# An antibody Fv against a bacterial antibiotic biosynthesis monooxygenase

The target, antibiotic biosynthesis monooxygenase: MIARRWHGIVPRPKAEAYRQLMLDVAIPDYRSVPGNRGAWCLHRESEGMVHFEMLTFWDDLAAIEAFAGTPVDAAKYYEFDADFLIEKEPHVLHFEVSEAK

The starting Fv, numbered sequentially along each chain: VH: EVQLVQSGAEVKKPGSSVKVSCKASGGKNRYDRDSWVRQAPGQGLEWMGAIFTTIWIPNYAQKFQGRVTITADESTSTAYMELSSLRSEDTAVYYCARNDFTRRRAKYWGQGTLVTVSS VL: NFMLTQPHSVSESPGKTVTISCTRSSGLFDKMYRQWYQQRPGSAPTTVIYEYDKRSSGVPDRFSGSIDSSSNSASLTISGLKTEDEADYYCQSPPFLGPTYIFGGGTKLTVL

Co-folded model of the target and the binder:
């Protein structure tokens, strides 16, 4: 199982609208892909900005490739992201997942 | 199904202003973005600006900064584009278009509004 | 800042396949979405492709969109050409950052 973490930064006045877009558009999109095991929207305010972390879990890299294409570590953005994000990071991080029983 | 219906054609003199309306017949969605695009005779499409109705933050093309004002009225599901200090080169068909990001559907287009600027 | 370059015109016979390219001059991501609009003479544009490869409701399967990451380009492919497909076709890309959305210059499709 592979975790994928995307990070983005939104000005505080836009953050609530962005959070709703993440919940109503992004998470359903992630969850619709065969091999997705879960998706969470994490957010933290810091210095007048809100940092979003989209944490998603996948069976394998092939499932991620079906969502994000190649290279698999390239970030995928929605059309509306340009209206909210102060920057677009080109890459995301992937993690191997160890479960505690 | 959403339909976008724009206000009628207008003939304006140089130096005046025009305000075009765009009303959605299917109600409003929380994440609607209303965009304005113009097309001069025989020319391509030119993006002017947009607004998200829920956050009231317009974005304008640099070419139109200071001359264009884009607004929306949630209660009537209507967006407006006002262009001031009109010149003959502003003669164009003005289109509104709407994205509904909640449904992740294709952009809907209005029928267009011809604005003729003549001396 | 970037430009979207389309061929000025393309032509092909009924029943054949045509591909219209849309090349972005610069950008930081090869996954930037491309939309495609069809405009018949005297009519408003309609959206045929959104999110680079999704067809709008009512658009026939013979229309398809694709992206080529290596050339930072998108393509609209129309198979089984019909005379009703004769139109101007525009691509659009969201900005990387900042407010301005860019259209390609448009491609006139002639079905001969």
């Amino acid at each position: 199982m592979i975790a994928r973490r995307w990070h983005g930064i939104v000005p505080r006045p836009k953050a609530e609208a962005y959070r709703q877009l993440m919940l109503d558009v992004a998470i359903p999109d992630y969850r619709s892909v065969p091999g997705n095991r879960g998706a969470w929207c994490l957010h933290r305010e810091s210095e007048g900005m809100v940092h979003f972390e989209m944490l998603t879990f996948w069976d394998d890299l092939a499932a991620i490739e079906a969502f994000a294409g190649t290279p698999v570590d390239a970030a995928k953005y929605y059309e509306f992201d340009a209206d909210f994000l102060i920057e677009k990071e080109p890459h995301v991080l992937h993690f191997e997942v160890s479960e505690a029983k | 199904e959403v339909q976008l219906v724009q206000s009628g054609a207008e003939v304006k003199k140089p130096g005046s202003s025009v305000k075009v309306s765009c009303k959605a017949s299917g109600g409003k969605n929380r994440y609607d973005r209303d965009s304005w695009v113009r097309q001069a005779p025989g020319q391509g499409l030119e993006w002017m600006g947009a607004i998200f109705t829920t956050i009231w933050i317009p974005n304008y093309a640099q070419k139109f900064q200071g001359r264009v004002t884009i607004t929306a009225d949630e209660s009537t599901s209507t967006a407006y584009m006002e262009l001031s200090s009109l010149r003959s080169e502003d003669t164009a068909v003005y289109y509104c278009a709407r994205n509904d990001f909640t449904r992740r559907r294709a952009k809907y287009w209005g029928q267009g509004t011809l604005v003729t600027v003549s001396s | 800042n970037f430009m979207l370059t389309q061929p000025h015109s393309v032509s092909e016979s009924p029943g054949k396949t045509v591909t219209i390219s849309c090349t972005r001059s610069s950008g930081l991501f090869d996954k930037m979405y491309r939309q495609w609009y069809q405009q018949r003479p005297g009519s408003a544009p309609t959206t045929v492709i959104y999110e680079y490869d999704k067809r709008s409701s009512g658009v026939p399967d013979r229309f398809s969109g694709s992206i080529d990451s290596s050339s930072n380009s998108a393509s609209l492919t129309i198979s089984g050409l019909k005379t009703e497909d004769e139109a101007d076709y525009y691509c659009q890309s969201p900005p990387f950052l900042g407010p301005t959305y860019i259209f390609g210059g448009g491609t006139k499709l002639t079905v001969l």

All structures and effects on binding were predicted by computer rather than measured.

## The loops around target Glu79 and Asp83

Owing to VH p.Asn59Leu and VL p.Pro94Met, the first design formed a weaker predicted complex than the starting Fv, which remained the baseline. VH Asn59 in CDR-H2 had hydrogen-bonded to target Asp83, and VL Pro94 in CDR-L3 had rested against target Glu79. A leucine side chain cannot make that bond, but the variant could not be placed reliably on the target, and either substitution may have been responsible.

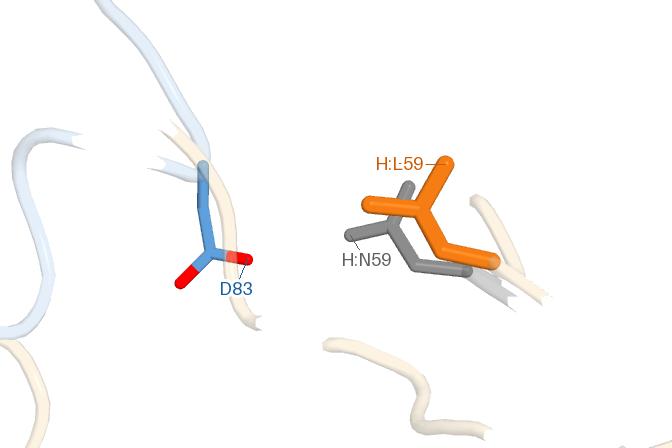
VH p.Asn59Leu overlaid on the baseline pose, with the old side chain gray, the new one orange and target Asp83 blue. These views use one predicted model apiece and draw its polar contacts as dashes; the text goes by what most predictions agree on, which may be fewer bonds.

The next design paired VH p.Asn29Phe with VH p.Arg33Thr in CDR-H1; it was predicted to bind less strongly than the baseline. VH Asn29 had made no lasting contact, whereas VH Arg33 had formed salt bridges with target Glu79 and Asp83. No dependable pose emerged, but a short, neutral threonine would be a poor replacement for a positive charge between two acids.

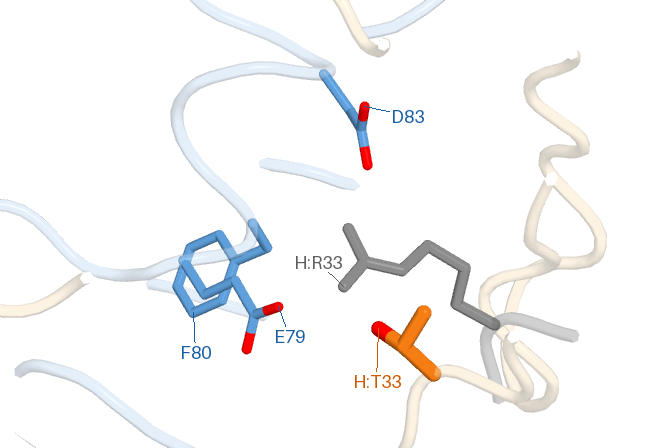
VH p.Arg33Thr beside target Glu79, Phe80 and Asp83.

For this binder, VH p.Asn99Ser with VH p.Lys107Phe hindered predicted binding. In CDR-H3, VH Asn99 had only grazed target Glu79, and VH Lys107 had no consistent partner. Such sparse contacts did not explain the loss, and the variant's placement was uncertain.

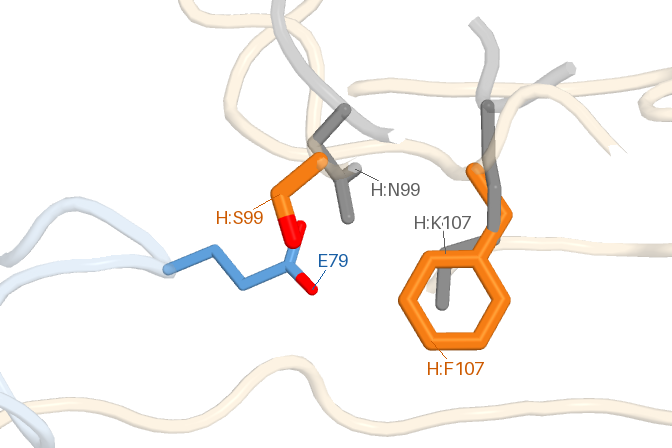
VH p.Asn99Ser and VH p.Lys107Phe overlaid on the baseline pose near target Glu79.

VH p.Phe52Lys and VL p.Pro94Asn were examined together, and they diminished modelled binding. VH Phe52 in CDR-H2 had lain against target Asp83 and Phe84, and VL Pro94 against target Glu79. Lysine might seem a natural partner for aspartate, but it gives up the ring that suits a neighbouring phenylalanine. Without a trustworthy pose, that explanation stayed tentative.

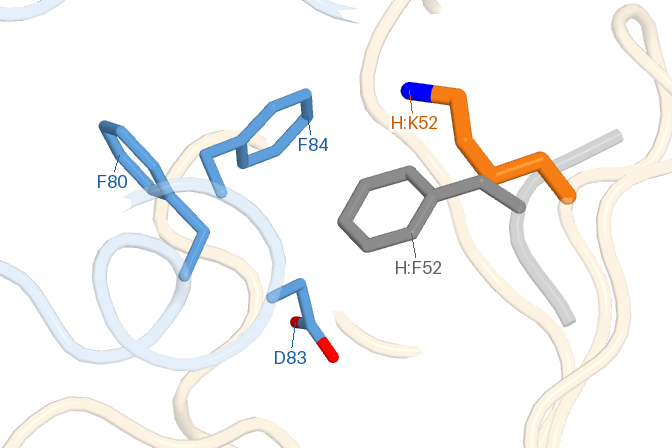
VH p.Phe52Lys overlaid on the baseline pose beside target Phe80, Asp83 and Phe84.

Carrying VH p.Arg33His and VL p.Pro95Ile, the binder was impaired in predicted binding. Histidine is shorter than arginine and mostly uncharged, so it probably could not keep the salt bridges of VH Arg33. VL Pro95 had touched target Ala82 and bonded through its backbone to target Lys88. The new complex was too uncertain to show which contacts survived.

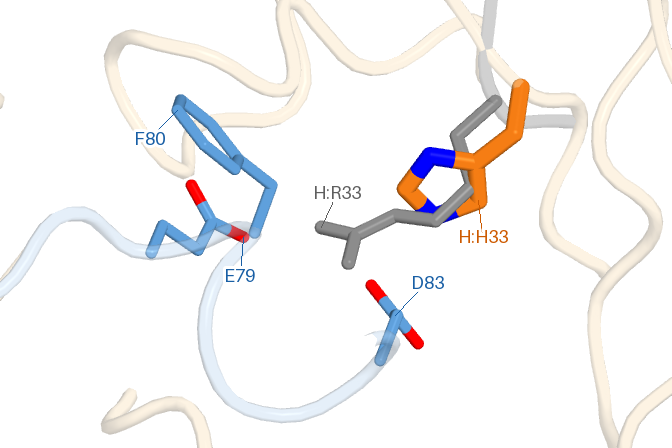
VH p.Arg33His overlaid on the baseline pose beside target Glu79, Phe80 and Asp83.

## The helix around target Gln20 and its neighbours

With VH p.Tyr31Phe and VH p.Ile55Phe, the predicted complex strengthened greatly. VH Tyr31 had packed against target Gln20, Leu21 and Asp24, hydrogen-bonding to Gln20 and Asp24. Phenylalanine gave up those bonds but extended the packing to target Val25. At VH position 55, isoleucine had touched target Ala17 and Phe84, while the new ring lay against Ala17 and Gln20. VH Asn59 also switched its hydrogen bond from target Asp83 to Lys14.

Two nonpolar rings may have covered this helix more snugly, although neither substitution was tested alone. Both were carried forward as the new baseline.

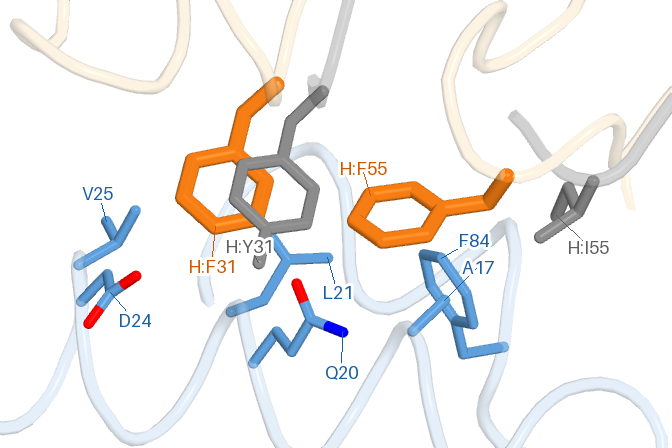
VH p.Tyr31Phe and VH p.Ile55Phe with target Ala17, Gln20, Leu21, Asp24, Val25 and Phe84.

A design with VH p.Arg30Phe and VL p.Phe29Asn was assessed next; it was computed to bind less strongly than this baseline. VH Arg30 had made a hydrogen bond to target Gln20 and a salt bridge to Asp24, and phenylalanine found no stable contact in their place. In CDR-L1, VL position 29 went from no lasting contact to brushing target Ala74. The lost polar bonds seemed the likelier cause.

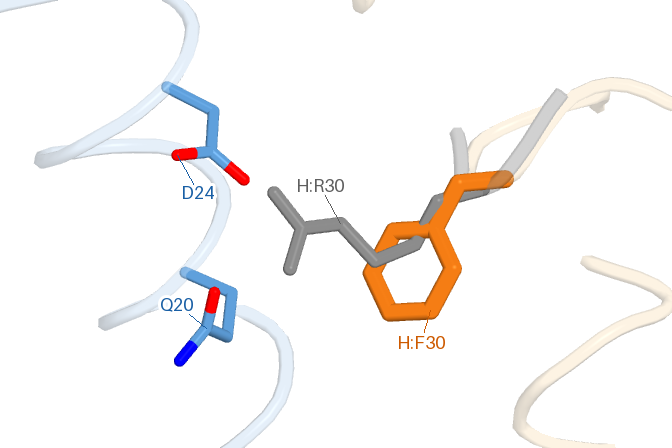
VH p.Arg30Phe beside target Gln20 and Asp24.

In this Fv, VH p.Phe101Leu with VL p.Lys31Arg worked against predicted binding. VH Phe101 had packed against target Glu79 and Phe80, whereas leucine met Leu21 and Phe80. VL Lys31 had bonded to the backbone of target Thr70, but arginine held no steady contact despite its equal charge.

Elsewhere, VH Thr102 reached target Val25, while VH Arg33 lost its bridge to target Glu79, VH Ile57 left target Phe84, and VL Pro95 lost its bond to target Lys88. Conservative substitutions had apparently disturbed several loops at once.

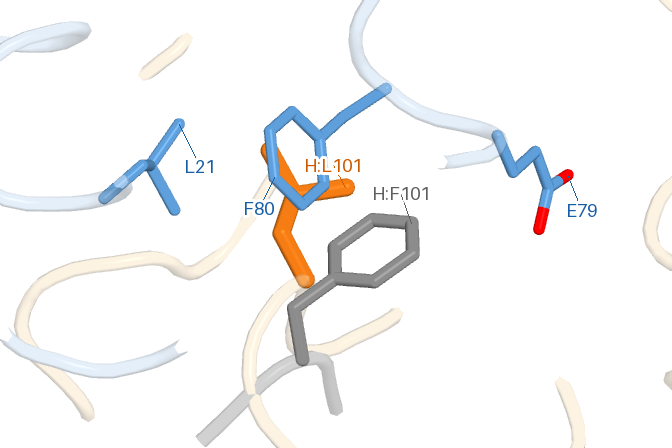
VH p.Phe101Leu among target Leu21, Glu79 and Phe80.

Next came VH p.Phe55Ile and VH p.Arg104Lys. Modelled binding was sharply diminished, and no reliable pose was found. The first substitution removed the ring from target Ala17 and Gln20. The second replaced a CDR-H3 arginine that had touched target Val25 and paired with Asp29. Lysine keeps the charge but lacks arginine's broad, flat tip, so lost packing at either site could have mattered.

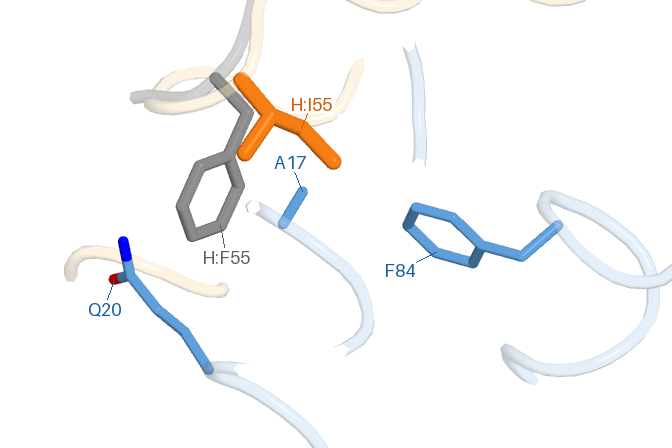
VH p.Phe55Ile overlaid on the baseline pose near target Ala17, Gln20 and Phe84.

## Across the VH and VL binding surface

Carrying only VH p.Asn99Pro, the binder was severely impaired in predicted binding and could not be positioned with confidence. VH Asn99 had made just a glancing contact with target Glu79, too little to explain the drop. Proline restricts the backbone and removes its amide hydrogen, so it may have distorted CDR-H3.

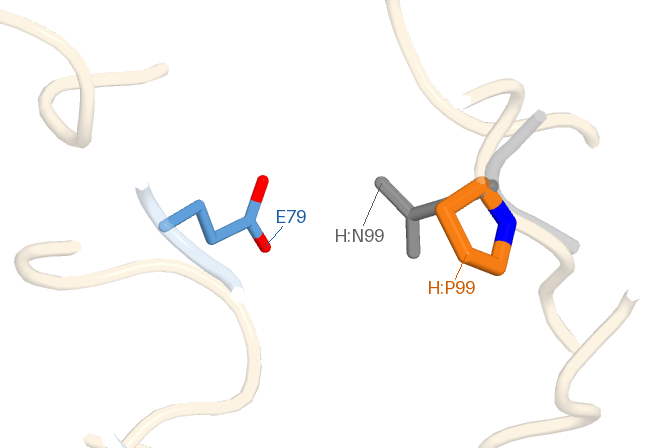
VH p.Asn99Pro overlaid on the baseline pose near target Glu79.

After VH p.Phe52Leu, the predicted complex stayed about as strong as before. The ring's packing against target Asp83 and Phe84 gave way to faint contacts with Ala17 and Phe84. VH Phe31 left target Asp24, VH Ile57 left target Phe84, and VH Arg33 lost its bridge to target Glu79. New packing of VH Phe101 against target Asp83 and VH Thr102 against target Val25 may have compensated. The baseline was kept.

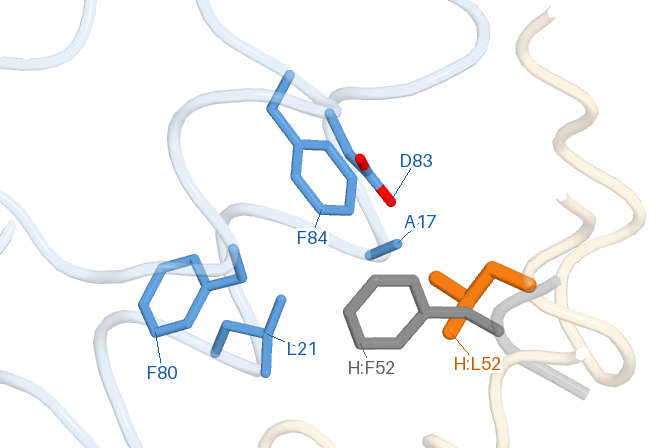
VH p.Phe52Leu with target Ala17, Leu21, Phe80, Asp83 and Phe84.

Binding was then assessed for VH p.Phe31Trp with VH p.Asn59Glu; this design was expected to bind far less strongly than the baseline. VH Phe31 had fitted against target Gln20, Leu21, Asp24 and Val25, and VH Asn59 had bonded to target Lys14. Tryptophan may have been too bulky, or glutamate repelled by nearby target Asp83, but there was no credible pose to check either idea.

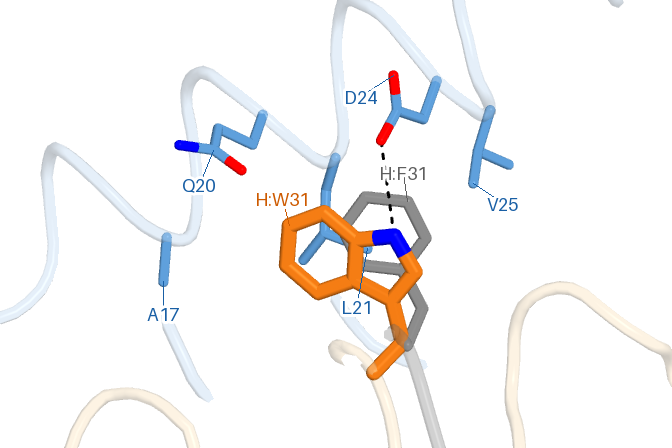
VH p.Phe31Trp beside target Ala17, Gln20, Leu21, Asp24 and Val25.

For this binder, VH p.Arg30Asn with VL p.Lys31Ser greatly hindered computed binding. Both replaced a long, positive side chain with a short, neutral one. The pose was unresolved, but the variant plausibly lacked the reach and charge that had linked VH Arg30 to target Gln20 and Asp24, and VL Lys31 to the backbone of target Thr70.

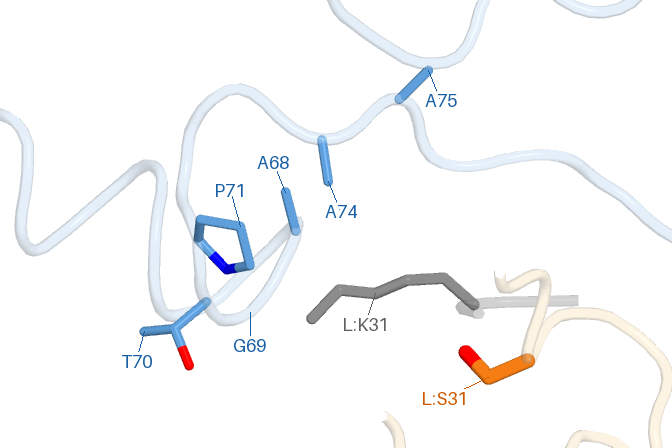
VL p.Lys31Ser overlaid on the baseline pose near target Gly69, Thr70, Ala74 and Ala75.

VH p.Phe31Leu and VH p.Asn99Asp were examined as a pair. Predicted binding was essentially unaffected, and the baseline stood. VH Leu31 still packed against target Gln20, Leu21 and Asp24, though no longer Val25. VH Asp99 put a negative charge near target Glu79, where asparagine had made light contact. VH Phe101 lost its packing against that glutamate, while VH Phe55 gained target Glu16. Any repulsion was apparently mild or offset.

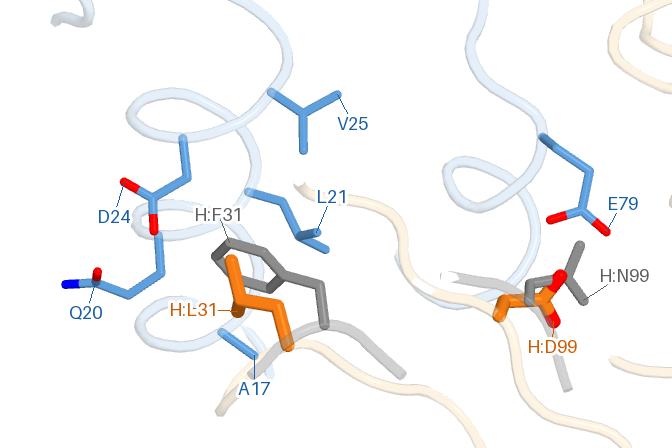
VH p.Phe31Leu and VH p.Asn99Asp with target Gln20, Leu21, Asp24, Val25 and Glu79.

## CDR-L3, CDR-H2 and the polar contacts nearby

Bearing VL p.Pro94Lys and VL p.Tyr101Lys, the binder fell far below the baseline in predicted binding. VL Pro94 had only skimmed target Glu79 and Ala82. VL Tyr101, however, had packed against both and against target Asp83, while hydrogen-bonding to the Glu79 backbone and to Asp83. The variant yielded no convincing pose, suggesting that added positive charge could not replace a close fit, even beside two acids.

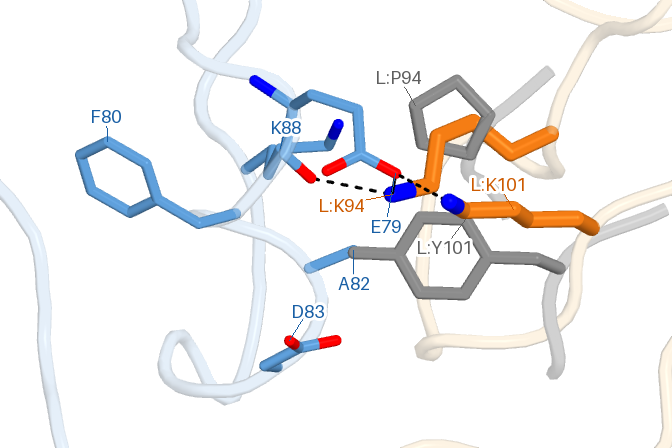
VL p.Tyr101Lys and VL p.Pro94Lys with target Glu79, Phe80, Ala82, Asp83 and Lys88.

Owing to VH p.Phe52Tyr, the modelled complex strengthened, and this design became the baseline. Tyrosine kept the ring against target Asp83 and Phe84 and added a hydrogen bond to Asp83. VH Arg30 gained packing against target Gln20, as did VH Thr102 against target Val25. These gains apparently outweighed losing the contact of VH Phe31 with target Asp24 and the salt bridges from VH Arg33 to target Glu79 and from VH Arg104 to target Asp29.

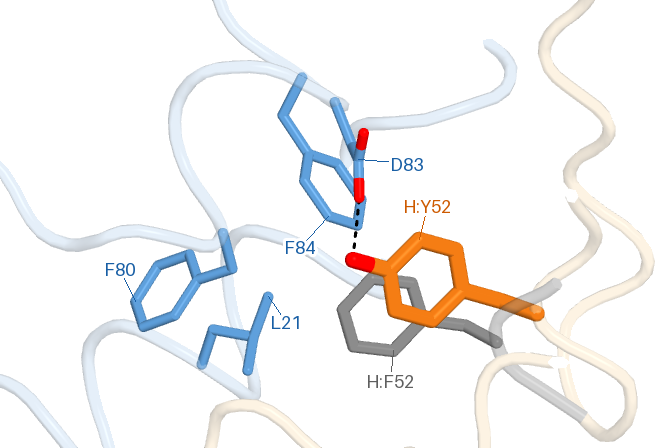
VH p.Phe52Tyr among target Leu21, Phe80, Asp83 and Phe84.

The following design combined VH p.Arg30Gln and VL p.Gln35Lys; it was predicted to bind far less strongly than the new baseline. VH Gln30 kept the hydrogen bond to target Gln20 but lost the packing there and the salt bridge to Asp24. At VL position 35, a hydrogen bond to target Glu79 became a salt bridge.

VH Phe31, VL Pro94 and VL Phe96 also gained contacts with target Asp24, Glu79 and Lys88, respectively. The missing arginine may have outweighed all this, though the contacts did not fully explain so large a fall.

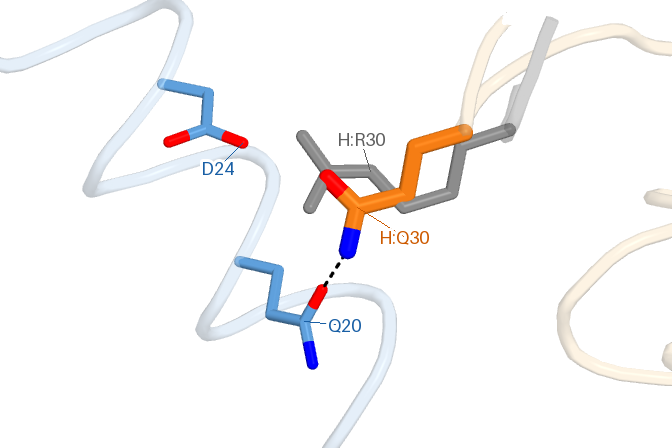
VH p.Arg30Gln beside target Gln20 and Asp24.

For this Fv, VH p.Tyr52Phe with VL p.Pro95Gly helped predicted binding, and both were kept. VH Phe52 gave up the hydrogen bond to target Asp83 but retained its packing. VL Pro95 had rested on target Ala82, whereas glycine made a backbone hydrogen bond to target Lys88. The pose shifted: VH Phe31 gained target Asp24 and Val25, and VH Arg33 regained its bridge to target Glu79. VH Arg30 and VH Thr102 lost their recently acquired packing.

With VH position 52 restored, VL Gly95 was the only difference from the baseline that preceded the tyrosine, which pointed to glycine as the source of the gain. Proline had made the same backbone bond in earlier designs, so added flexibility may have mattered more than the bond itself.

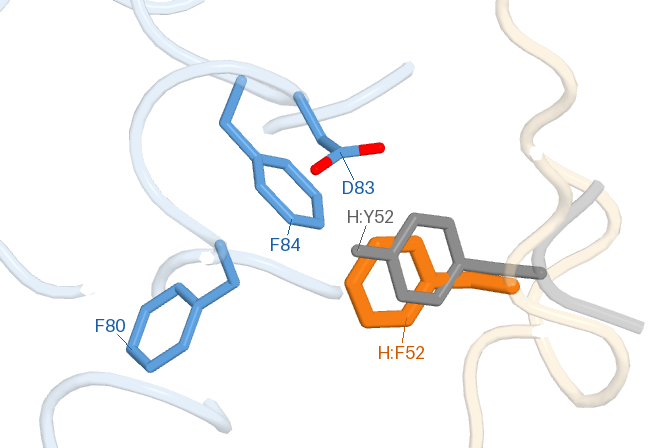
VH p.Tyr52Phe beside target Phe80, Asp83 and Phe84.

## The whole interface

That last design was the best overall, with a confidently modelled interface and far better predicted binding than the start. Its net substitutions were VH p.Tyr31Phe, VH p.Ile55Phe and VL p.Pro95Gly.

The final Fv: VH: EVQLVQSGAEVKKPGSSVKVSCKASGGKNRFDRDSWVRQAPGQGLEWMGAIFTTFWIPNYAQKFQGRVTITADESTSTAYMELSSLRSEDTAVYYCARNDFTRRRAKYWGQGTLVTVSS VL: NFMLTQPHSVSESPGKTVTISCTRSSGLFDKMYRQWYQQRPGSAPTTVIYEYDKRSSGVPDRFSGSIDSSSNSASLTISGLKTEDEADYYCQSPGFLGPTYIFGGGTKLTVL

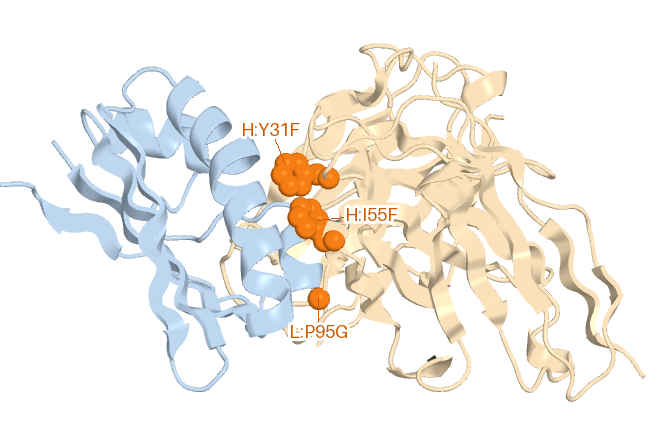
The final complex, with the target pale blue, the binder pale orange and side chains that differ from the start as orange spheres.

Along the target helix from Ala17 to Val25, the predictions favored paired phenylalanines at VH positions 31 and 55, with VH Arg30 reaching target Gln20 and Asp24. Every design that replaced this arginine fared worse, though each carried a second substitution.

Around target Glu79 to Phe84, they favored keeping the positive charge of VH Arg33 and the rings of VH Phe101 and VL Tyr101. VH position 52 suited a sizeable, uncharged side chain: phenylalanine and leucine were comparable, and tyrosine did better when VL position 95 was proline. At the edges, the preferred design had VL Lys31 at the backbone of target Thr70 and a flexible VL Gly95 beside target Lys88.

The predictions argued most directly against proline at VH position 99. On the weaker evidence of paired substitutions, they also discouraged tryptophan at VH position 31, replacing VH Asn59 or VL Pro94, and introducing lysines merely because the target surface was acidic.